# Designing a nanobody against ribonuclease P protein

The target is the ribonuclease P protein component from Spirochaetaceae: MKENLTKNERLGKKSDLNRIFANGNTSKCYGAKILFLKSSLTYSRFAITIVRKFGNAVERNYTKRIFREFFRKQKFSIKESYDIVFVVYPGDFSYQNRLEQFNLLIKRANLVKSH

The starting nanobody, numbered sequentially rather than by an antibody scheme, is: QVQLVESGGGLVQAGGSLRLSCAASGNISGIYLMGWYRQTPGSQRELVATITIDNGRPAGNTNYVDSVKGRFTISGDNAKNTVYLQMSSLKPEDTAVYYCNLERLSPGGDEVDHYWGQGTQVTVSS

Folding the sequences together gives this model.
């Protein structure tokens, strides 16, 4: 079964993002931060935002794409009913480094399903 | 266009207290996160505490790194666009340069603007 990230699973509305920034829990590692908040939906939603002036357009688009891929491939192992925002910081980070950042933050946020 | 000025650092004995202040100026509106990070030589900046601000007013949502929970308190003063970090029961391990940070969503919502202060040194002697 192919892991897809539907339009409903994306946090796109500014009001939703503002609510998560206003009310969300926060955890950080080197190179990235997570904000997350329990929601009333039956599924989790995801957004990636990057720090302004992060690299060039190619680097920014690549970084957003790999974080979306990380979430898409792991979404069935992540708790449902959360709004999740990653804030990604610049640095000399490989693909593997970024995957480690993603996994660490999901674990620190206690967003891995128990069973 | 946003400037952050920290104050209140210094030398204090273990078990003592300090209060850091971060005054924000410039064109600041809407919802944003303010907070404190700290850094020792040779290490990356580490998150200490954050507080959410809504149009200059503390929104009440705070977050702390585990190592400072129960000892540090972040608060805001909506009349002064100022955020405070009250540090109590200080330990030598709290010695670092403390930086104020402000983050907010860009108008498009796909980027974050962030601003840093110059840093203030906190030194905790045993």
């Amino acid at each position: 079964m192919k892991e897809n990230l539907t339009k409903n699973e994306r946090l796109g509305k500014k009001s939703d993002l503002n609510r998560i920034f206003a009310n969300g829990n926060t955890s950080k590692c080197y190179g990235a931060k997570i904000l997350f908040l329990k929601s009333s939906l039956t599924y989790s939603r995801f957004a990636i935002t990057i720090v302004r002036k992060f690299g060039n357009a190619v680097e920014r688009n690549y970084t957003k794409r790999i974080f979306r891929e990380f979430f898409r491939k792991q979404k069935f192992s992540i708790k449902e009913s959360y709004d999740i925002v990653f804030v990604v910081y610049p640095g000399d980070f490989s693909y593997q480094n970024r995957l480690e950042q993603f996994n660490l933050l999901i674990k620190r946020a206690n967003l891995v399903k128990s069973h | 266009q946003v400037q952050l000025v920290e104050s209140g650092g210094g030398l204090v004995q273990a078990g003592g207290s300090l209060r850091l202040s971060c005054a924000a100026s410039g064109n600041i509106s809407g919802i944003y996160l303010m907070g404190w990070y700290r850094q020792t030589p040779g290490s990356q900046r580490e998150l200490v505490a954050t507080i959410t601000i809504d149009n200059g007013r503390p929104a009440g949502n705070t977050n702390y790194v585990d190592s400072v929970k129960g000892r540090f308190t972040i608060s805001g003063d909506n009349a002064k666009n100022t955020v405070y970090l009250q540090m109590s029961s200080l330990k030598p391990e709290d010695t670092a340069v403390y930086y104020c940070n402000l983050e907010r969503l860009s108008p498009g919502g796909d980027e974050v603007d962030h601003y840093w202060g110059q840093g203030t040194q906190v030194t905790v002697s045993s």

All structures and binding changes here are computational predictions, not experimental observations.

## Trial 1

Swapping the binder's Ile31 to Leu, in CDR1, has a neutral predicted effect. Ile rests against Asn18, Phe21 and Ala22 on a target helix, and the similarly sized Leu keeps all but Phe21. The starting sequence remains the working design.

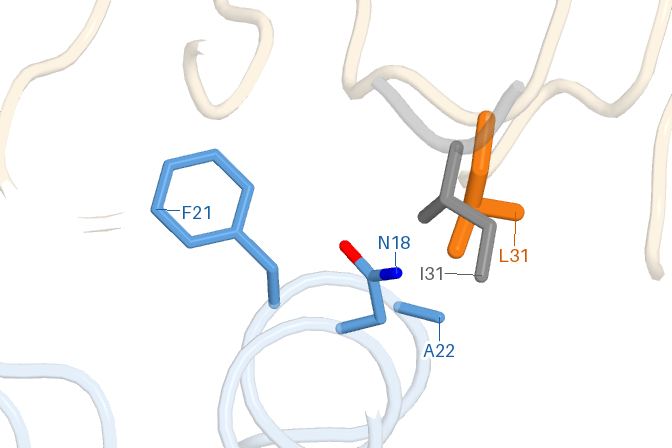
Ile31 to Leu beside target Asn18, Phe21 and Ala22, with the old side chain gray, the new one orange and the target blue. Each close-up shows one of several predicted models, with close polar atoms joined by dashes; only those that persist from model to model count as bonds in the text.

## Trial 2

For Thr52 to Met in CDR2, the predicted effect is negative. Thr sits against target Ala22 and hydrogen-bonds to the backbone of Phe21 and Ala22. Met has no reliable pose, perhaps because it is too long for a spot so near the target's main chain. The swap is dropped.

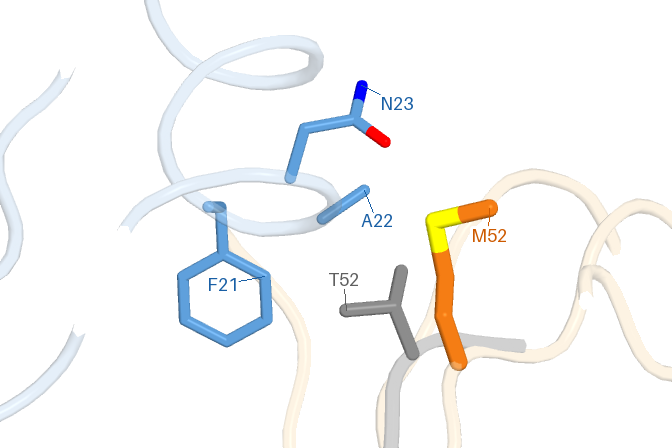
Thr52 to Met near target Phe21, Ala22 and Asn23.

## Trial 3

Leu105 to Met, in CDR3, has a negative predicted effect and is discarded. Leu lies against target Leu17, Asn18 and Phe21, while the variant cannot be placed with confidence. This largely hydrophobic patch may suit a branched side chain better than a flexible, linear one.

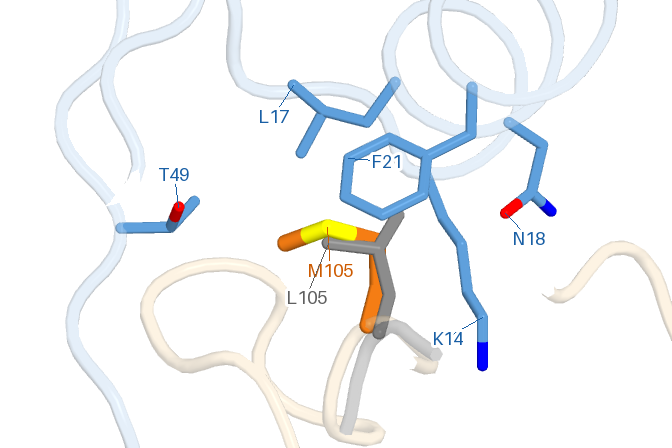
Leu105 to Met with target Leu17, Asn18 and Phe21.

## Trial 4

With Gly109 to Ser in CDR3, the predicted effect is neutral. Gly only grazes target Lys14, Leu17 and Thr49. Ser adds a backbone hydrogen bond to Lys14, but binder Asp113 stops packing against target Arg52, possibly offsetting the gain. Gly stays.

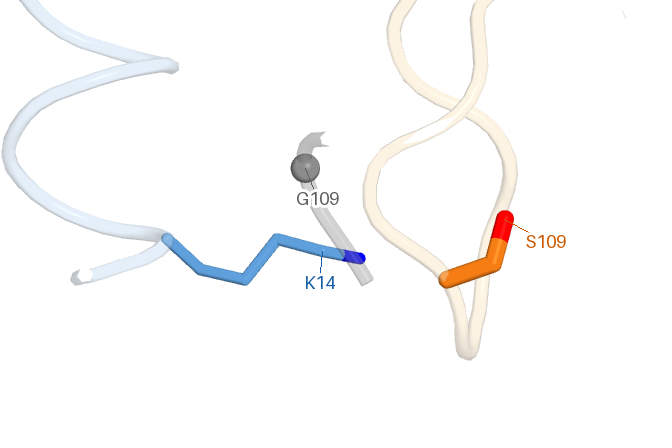
Gly109 to Ser beside target Lys14, with the old binder laid onto the new pose.

## Trial 5

Ile31 to Arg and Pro107 to Thr together have a negative predicted effect and are not kept. Ile31 covers target Asn18, Phe21 and Ala22, whereas Pro107 in CDR3 just brushes Lys14 and Arg52. The variant's pose is uncertain. Adding positive charge against a basic target could hurt, as could losing proline's rigidity, and the trial cannot separate these.

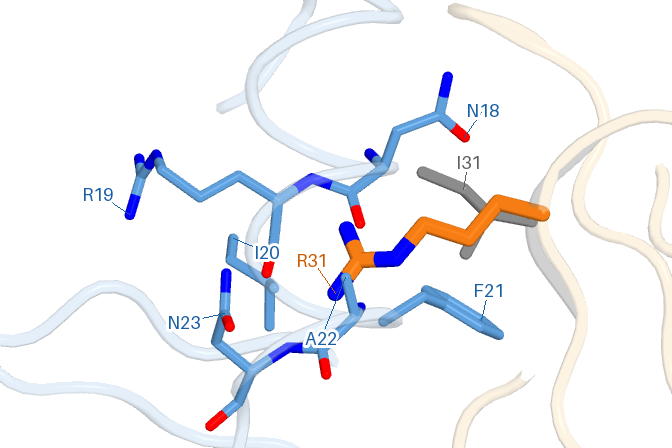
Ile31 to Arg near target Asn18, Phe21 and Ala22, with the variant laid onto the earlier design's pose.

## Trial 6

Ile31 to Leu is paired with His114 to Asp in CDR3, and the predicted effect is positive. Leu31 again touches target Asn18 and Ala22. His114 packs against target Val51 and Tyr89, while Asp only skims these and Lys53.

Since Leu31 alone was neutral, Asp114 is the likelier source of the gain. Its contacts do not explain this, though negative charge may suit a surface rich in Lys and Arg. Both swaps enter the working design.

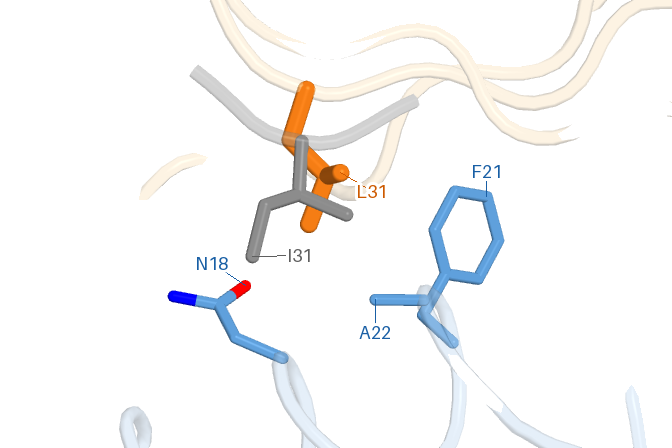
Ile31 to Leu against target Asn18, Phe21 and Ala22.

## Trial 7

The predicted effect of Leu105 to Lys is strongly negative. In the working design, Leu105 contacts target Lys14 and Leu17. Lys yields no dependable pose, and would presumably bring a positive charge onto a hydrophobic patch beside another lysine. Leu stays, having outdone both unbranched replacements.

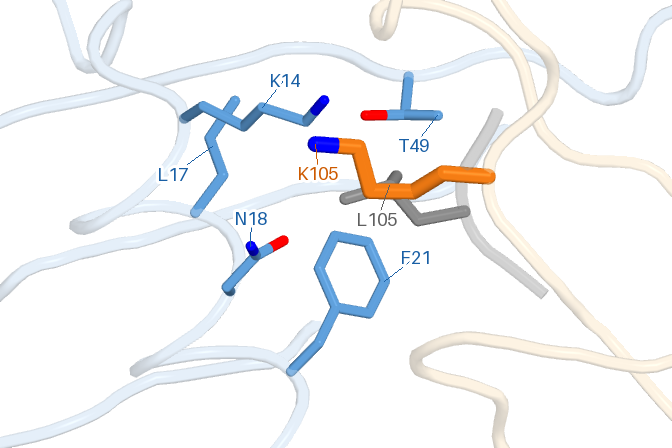
Leu105 to Lys among target Lys14, Leu17 and Phe21.

## Trial 8

Swapping Glu103 to Gln and Glu111 to Asn, both in CDR3, has a large negative predicted effect. Glu103 forms a salt bridge with target Lys33 and a hydrogen bond with Tyr89, and Glu111 pairs with target Arg60 while leaning on Arg52. Neutral amides cannot form salt bridges, and no convincing complex emerges. Either swap or both could be responsible, and neither is kept.

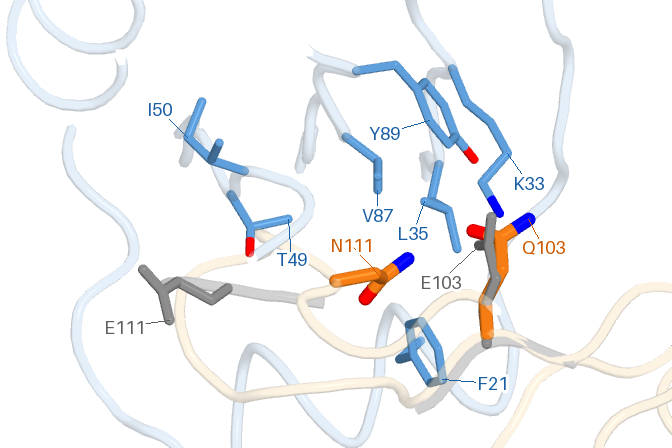
Glu103 to Gln and Glu111 to Asn, laid onto the earlier design's pose, with target residues including Lys33, Ile50 and Tyr89.

## Trial 9

Tyr32 to Val, in CDR1, is neutral in its predicted effect. Neither side chain has a lasting contact with the target. Elsewhere, binder Asn61 loses its hydrogen bond to the target's Asn23 backbone and binder Leu105 leaves Lys14, at no evident cost. Tyr is retained.

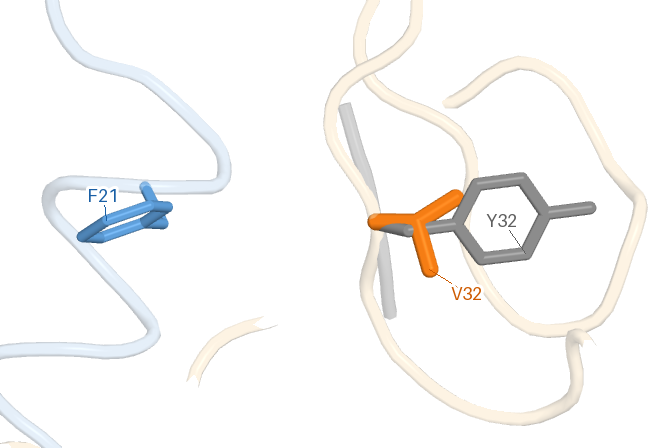
Tyr32 to Val, with target Phe21 nearby.

## Trial 10

For Pro107 to Trp with Asp110 to Val, both in CDR3, the predicted effect is strongly negative. The Pro107 backbone hydrogen-bonds to target Lys14. Asp110 pairs its backbone with target Ile50 and forms a salt bridge with Lys64. The variant has no trustworthy pose. Trp may crowd or reshape the loop, and Val removes the charge, but their shares are unknown. Both are dropped.

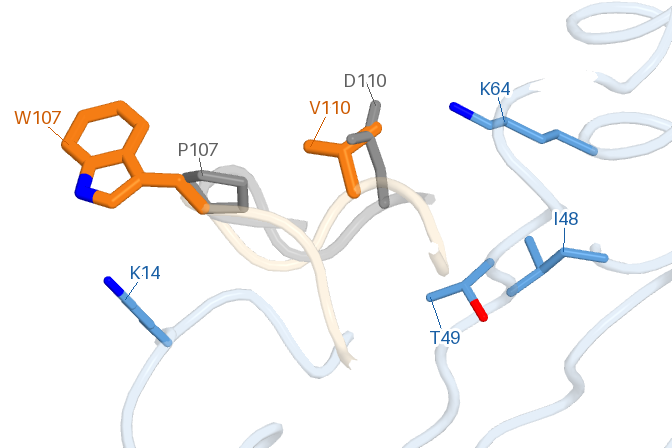
Pro107 to Trp and Asp110 to Val near target Lys14, Ile48, Thr49 and Lys64.

## Trial 11

Thr52 to Gly has no appreciable predicted effect. Thr packs against target Ala22 and hydrogen-bonds to its backbone, whereas Gly hardly reaches it. Binder Leu105 meanwhile picks up target Thr49. The hydroxyl appears dispensable, but the working design is unchanged.

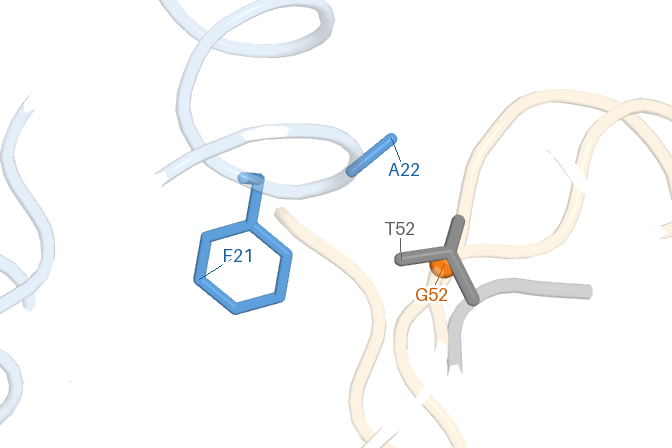
Thr52 to Gly opposite target Phe21 and Ala22.

## Trial 12

With Thr52 to Ala, the predicted effect is positive. Ala keeps the packing against target Ala22 without Thr's hydrogen bond, and the binder's Pro107 backbone loses its bond to target Lys14. Size offers a reading of the whole series: Met seems too long, Gly leaves a gap, and a methyl group may fit more comfortably than Thr. Ala52 is carried forward.

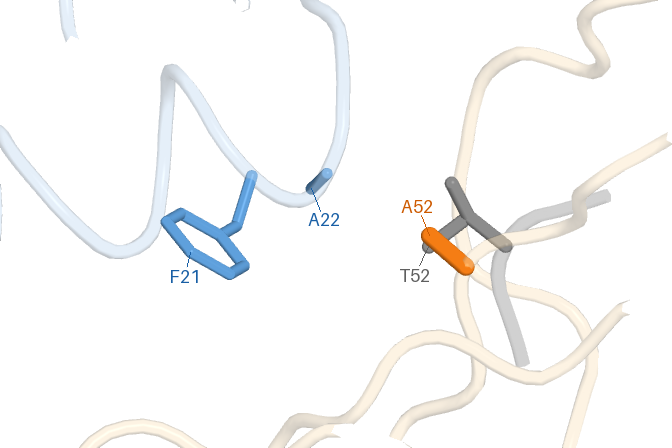
Thr52 to Ala facing target Phe21 and Ala22.

## Trial 13

Gly109 to Asn combined with Asp110 to Glu gives a neutral predicted effect. Asn packs against target Lys14 and Leu17, where Gly made little contact. The longer Glu keeps the links to target Ile50 and Lys64 and adds a salt bridge with Arg68, but lacks the backbone hydrogen bond to Thr49. Binder Leu105 and Ser106 also lose hold of Lys14. Gains and losses may cancel, and the pair is set aside.

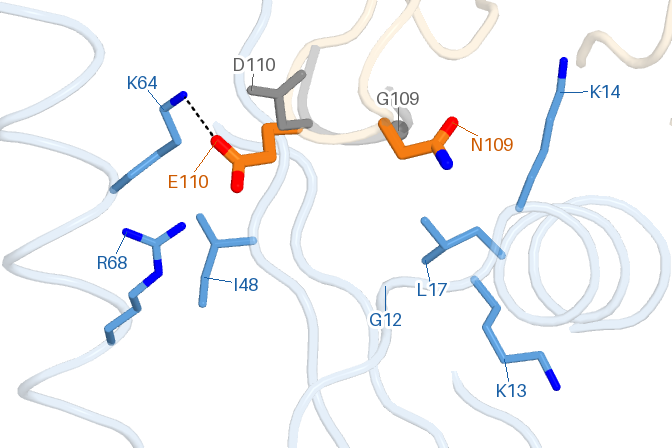
Gly109 to Asn and Asp110 to Glu with target Lys14, Leu17, Lys64 and Arg68.

## Trial 14

The predicted effect of Glu103 to Thr is positive, and the swap joins the working design. Glu has a salt bridge with target Lys33 and contacts Tyr89. Thr instead hydrogen-bonds to Lys33 and packs against it and Phe21, plausibly because it offers both a hydroxyl and a methyl group.

Elsewhere, binder Asn101 gains a hydrogen bond to target Lys33 and binder Gln44 one to the Tyr30 backbone, while binder Val112 reaches Val51. Binder Leu33, Leu47 and Asn63 give up some packing. Position 103 evidently need not be charged, which shifts suspicion in trial 8 toward Glu111 without clearing Gln103.

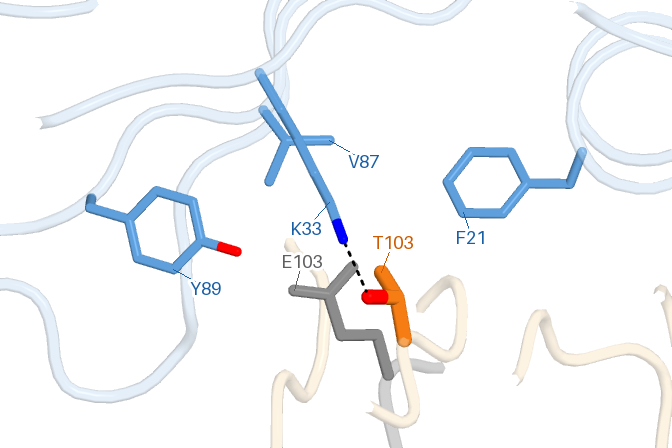
Glu103 to Thr among target Phe21, Lys33, Val87 and Tyr89.

## Trial 15

Gly109 to Leu has a positive predicted effect and is adopted. Gly scarcely meets target Leu17 and Thr49, whereas Leu settles against Lys14 and Leu17. Binder Asp110 also gains packing against target Lys64. Polar Ser brought no benefit here, nor did Asn in its paired trial, so the gain probably comes from nonpolar contact with Leu17 and the hydrocarbon stem of Lys14.

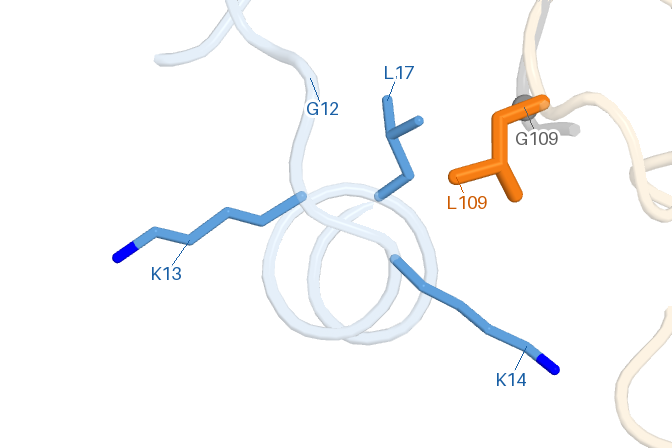
Gly109 to Leu beside target Lys14 and Leu17.

## Trial 16

Val112 to Trp, in CDR3, produces a large negative predicted effect. Val packs against Thr49 and Val51 on a target strand, and its backbone hydrogen-bonds to those of target Ile50 and Arg52. No credible pose is found for Trp, whose rings probably cannot fit without prying the backbones apart. Val stays.

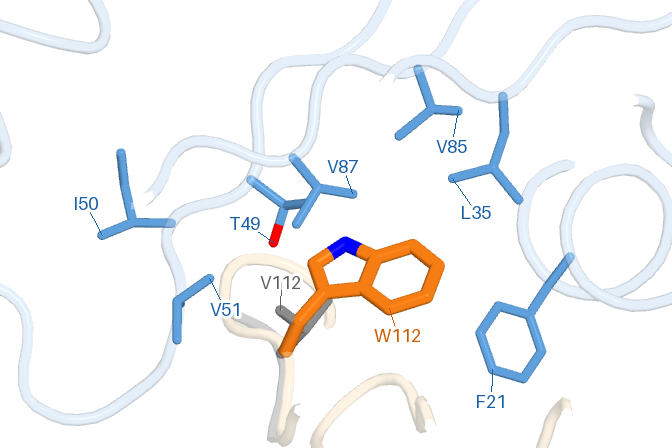
Val112 to Trp near target Phe21, Thr49, Ile50 and Val51.

## Trial 17

For Met34 to Val in CDR1, the predicted effect is positive, and the swap is kept. Neither residue steadily touches the target, so direct contacts do not explain the result. Binder Leu47 newly packs against target Thr26, which may reflect a small adjustment within the nanobody.

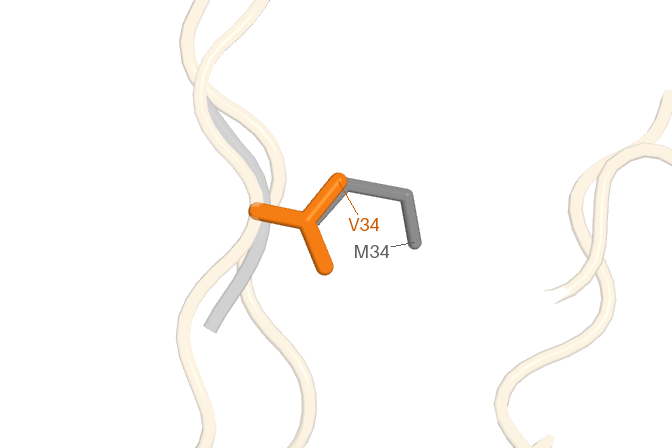
Met34 to Val, with no target residue close enough to be drawn.

## What this target wants from a binder

The best design carries Ile31 to Leu, Met34 to Val, Thr52 to Ala, Glu103 to Thr, Gly109 to Leu and His114 to Asp. Its modelled interface is confident, and it is predicted to bind far better than the starting nanobody.

Its sequence is: QVQLVESGGGLVQAGGSLRLSCAASGNISGLYLVGWYRQTPGSQRELVATIAIDNGRPAGNTNYVDSVKGRFTISGDNAKNTVYLQMSSLKPEDTAVYYCNLTRLSPGLDEVDDYWGQGTQVTVSS

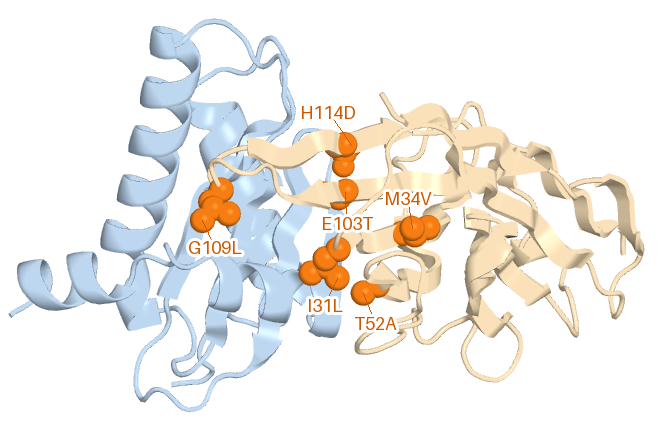
The final complex, with the target pale blue, the binder pale orange and the changed side chains as orange spheres.

The predictions favor an interface carried mainly by CDR3. Binder Asp110 and Val112 pair backbones with the target around Ile50, and position 112 suits a compact hydrophobic side chain. Acidic residues at binder positions 110, 111, 113 and 114 meet target Lys64, Arg60, Arg52 and Lys33, respectively, in the final model. Position 103 does better with Thr, which bridges target Phe21 and Lys33.

Along the target helix from Lys14 to Ala22, the predictions favor nonpolar binder residues: Leu at 105 and 109, Ile or Leu at 31, and the small Ala at 52. Val is preferred at 34, away from the interface, for reasons that remain unclear.

They disfavor bulk at 52 and 112, and Met or Lys at 105. Paired trials also caution, less firmly, against Arg at 31, replacing Pro107, and removing the charge at 110 or 111.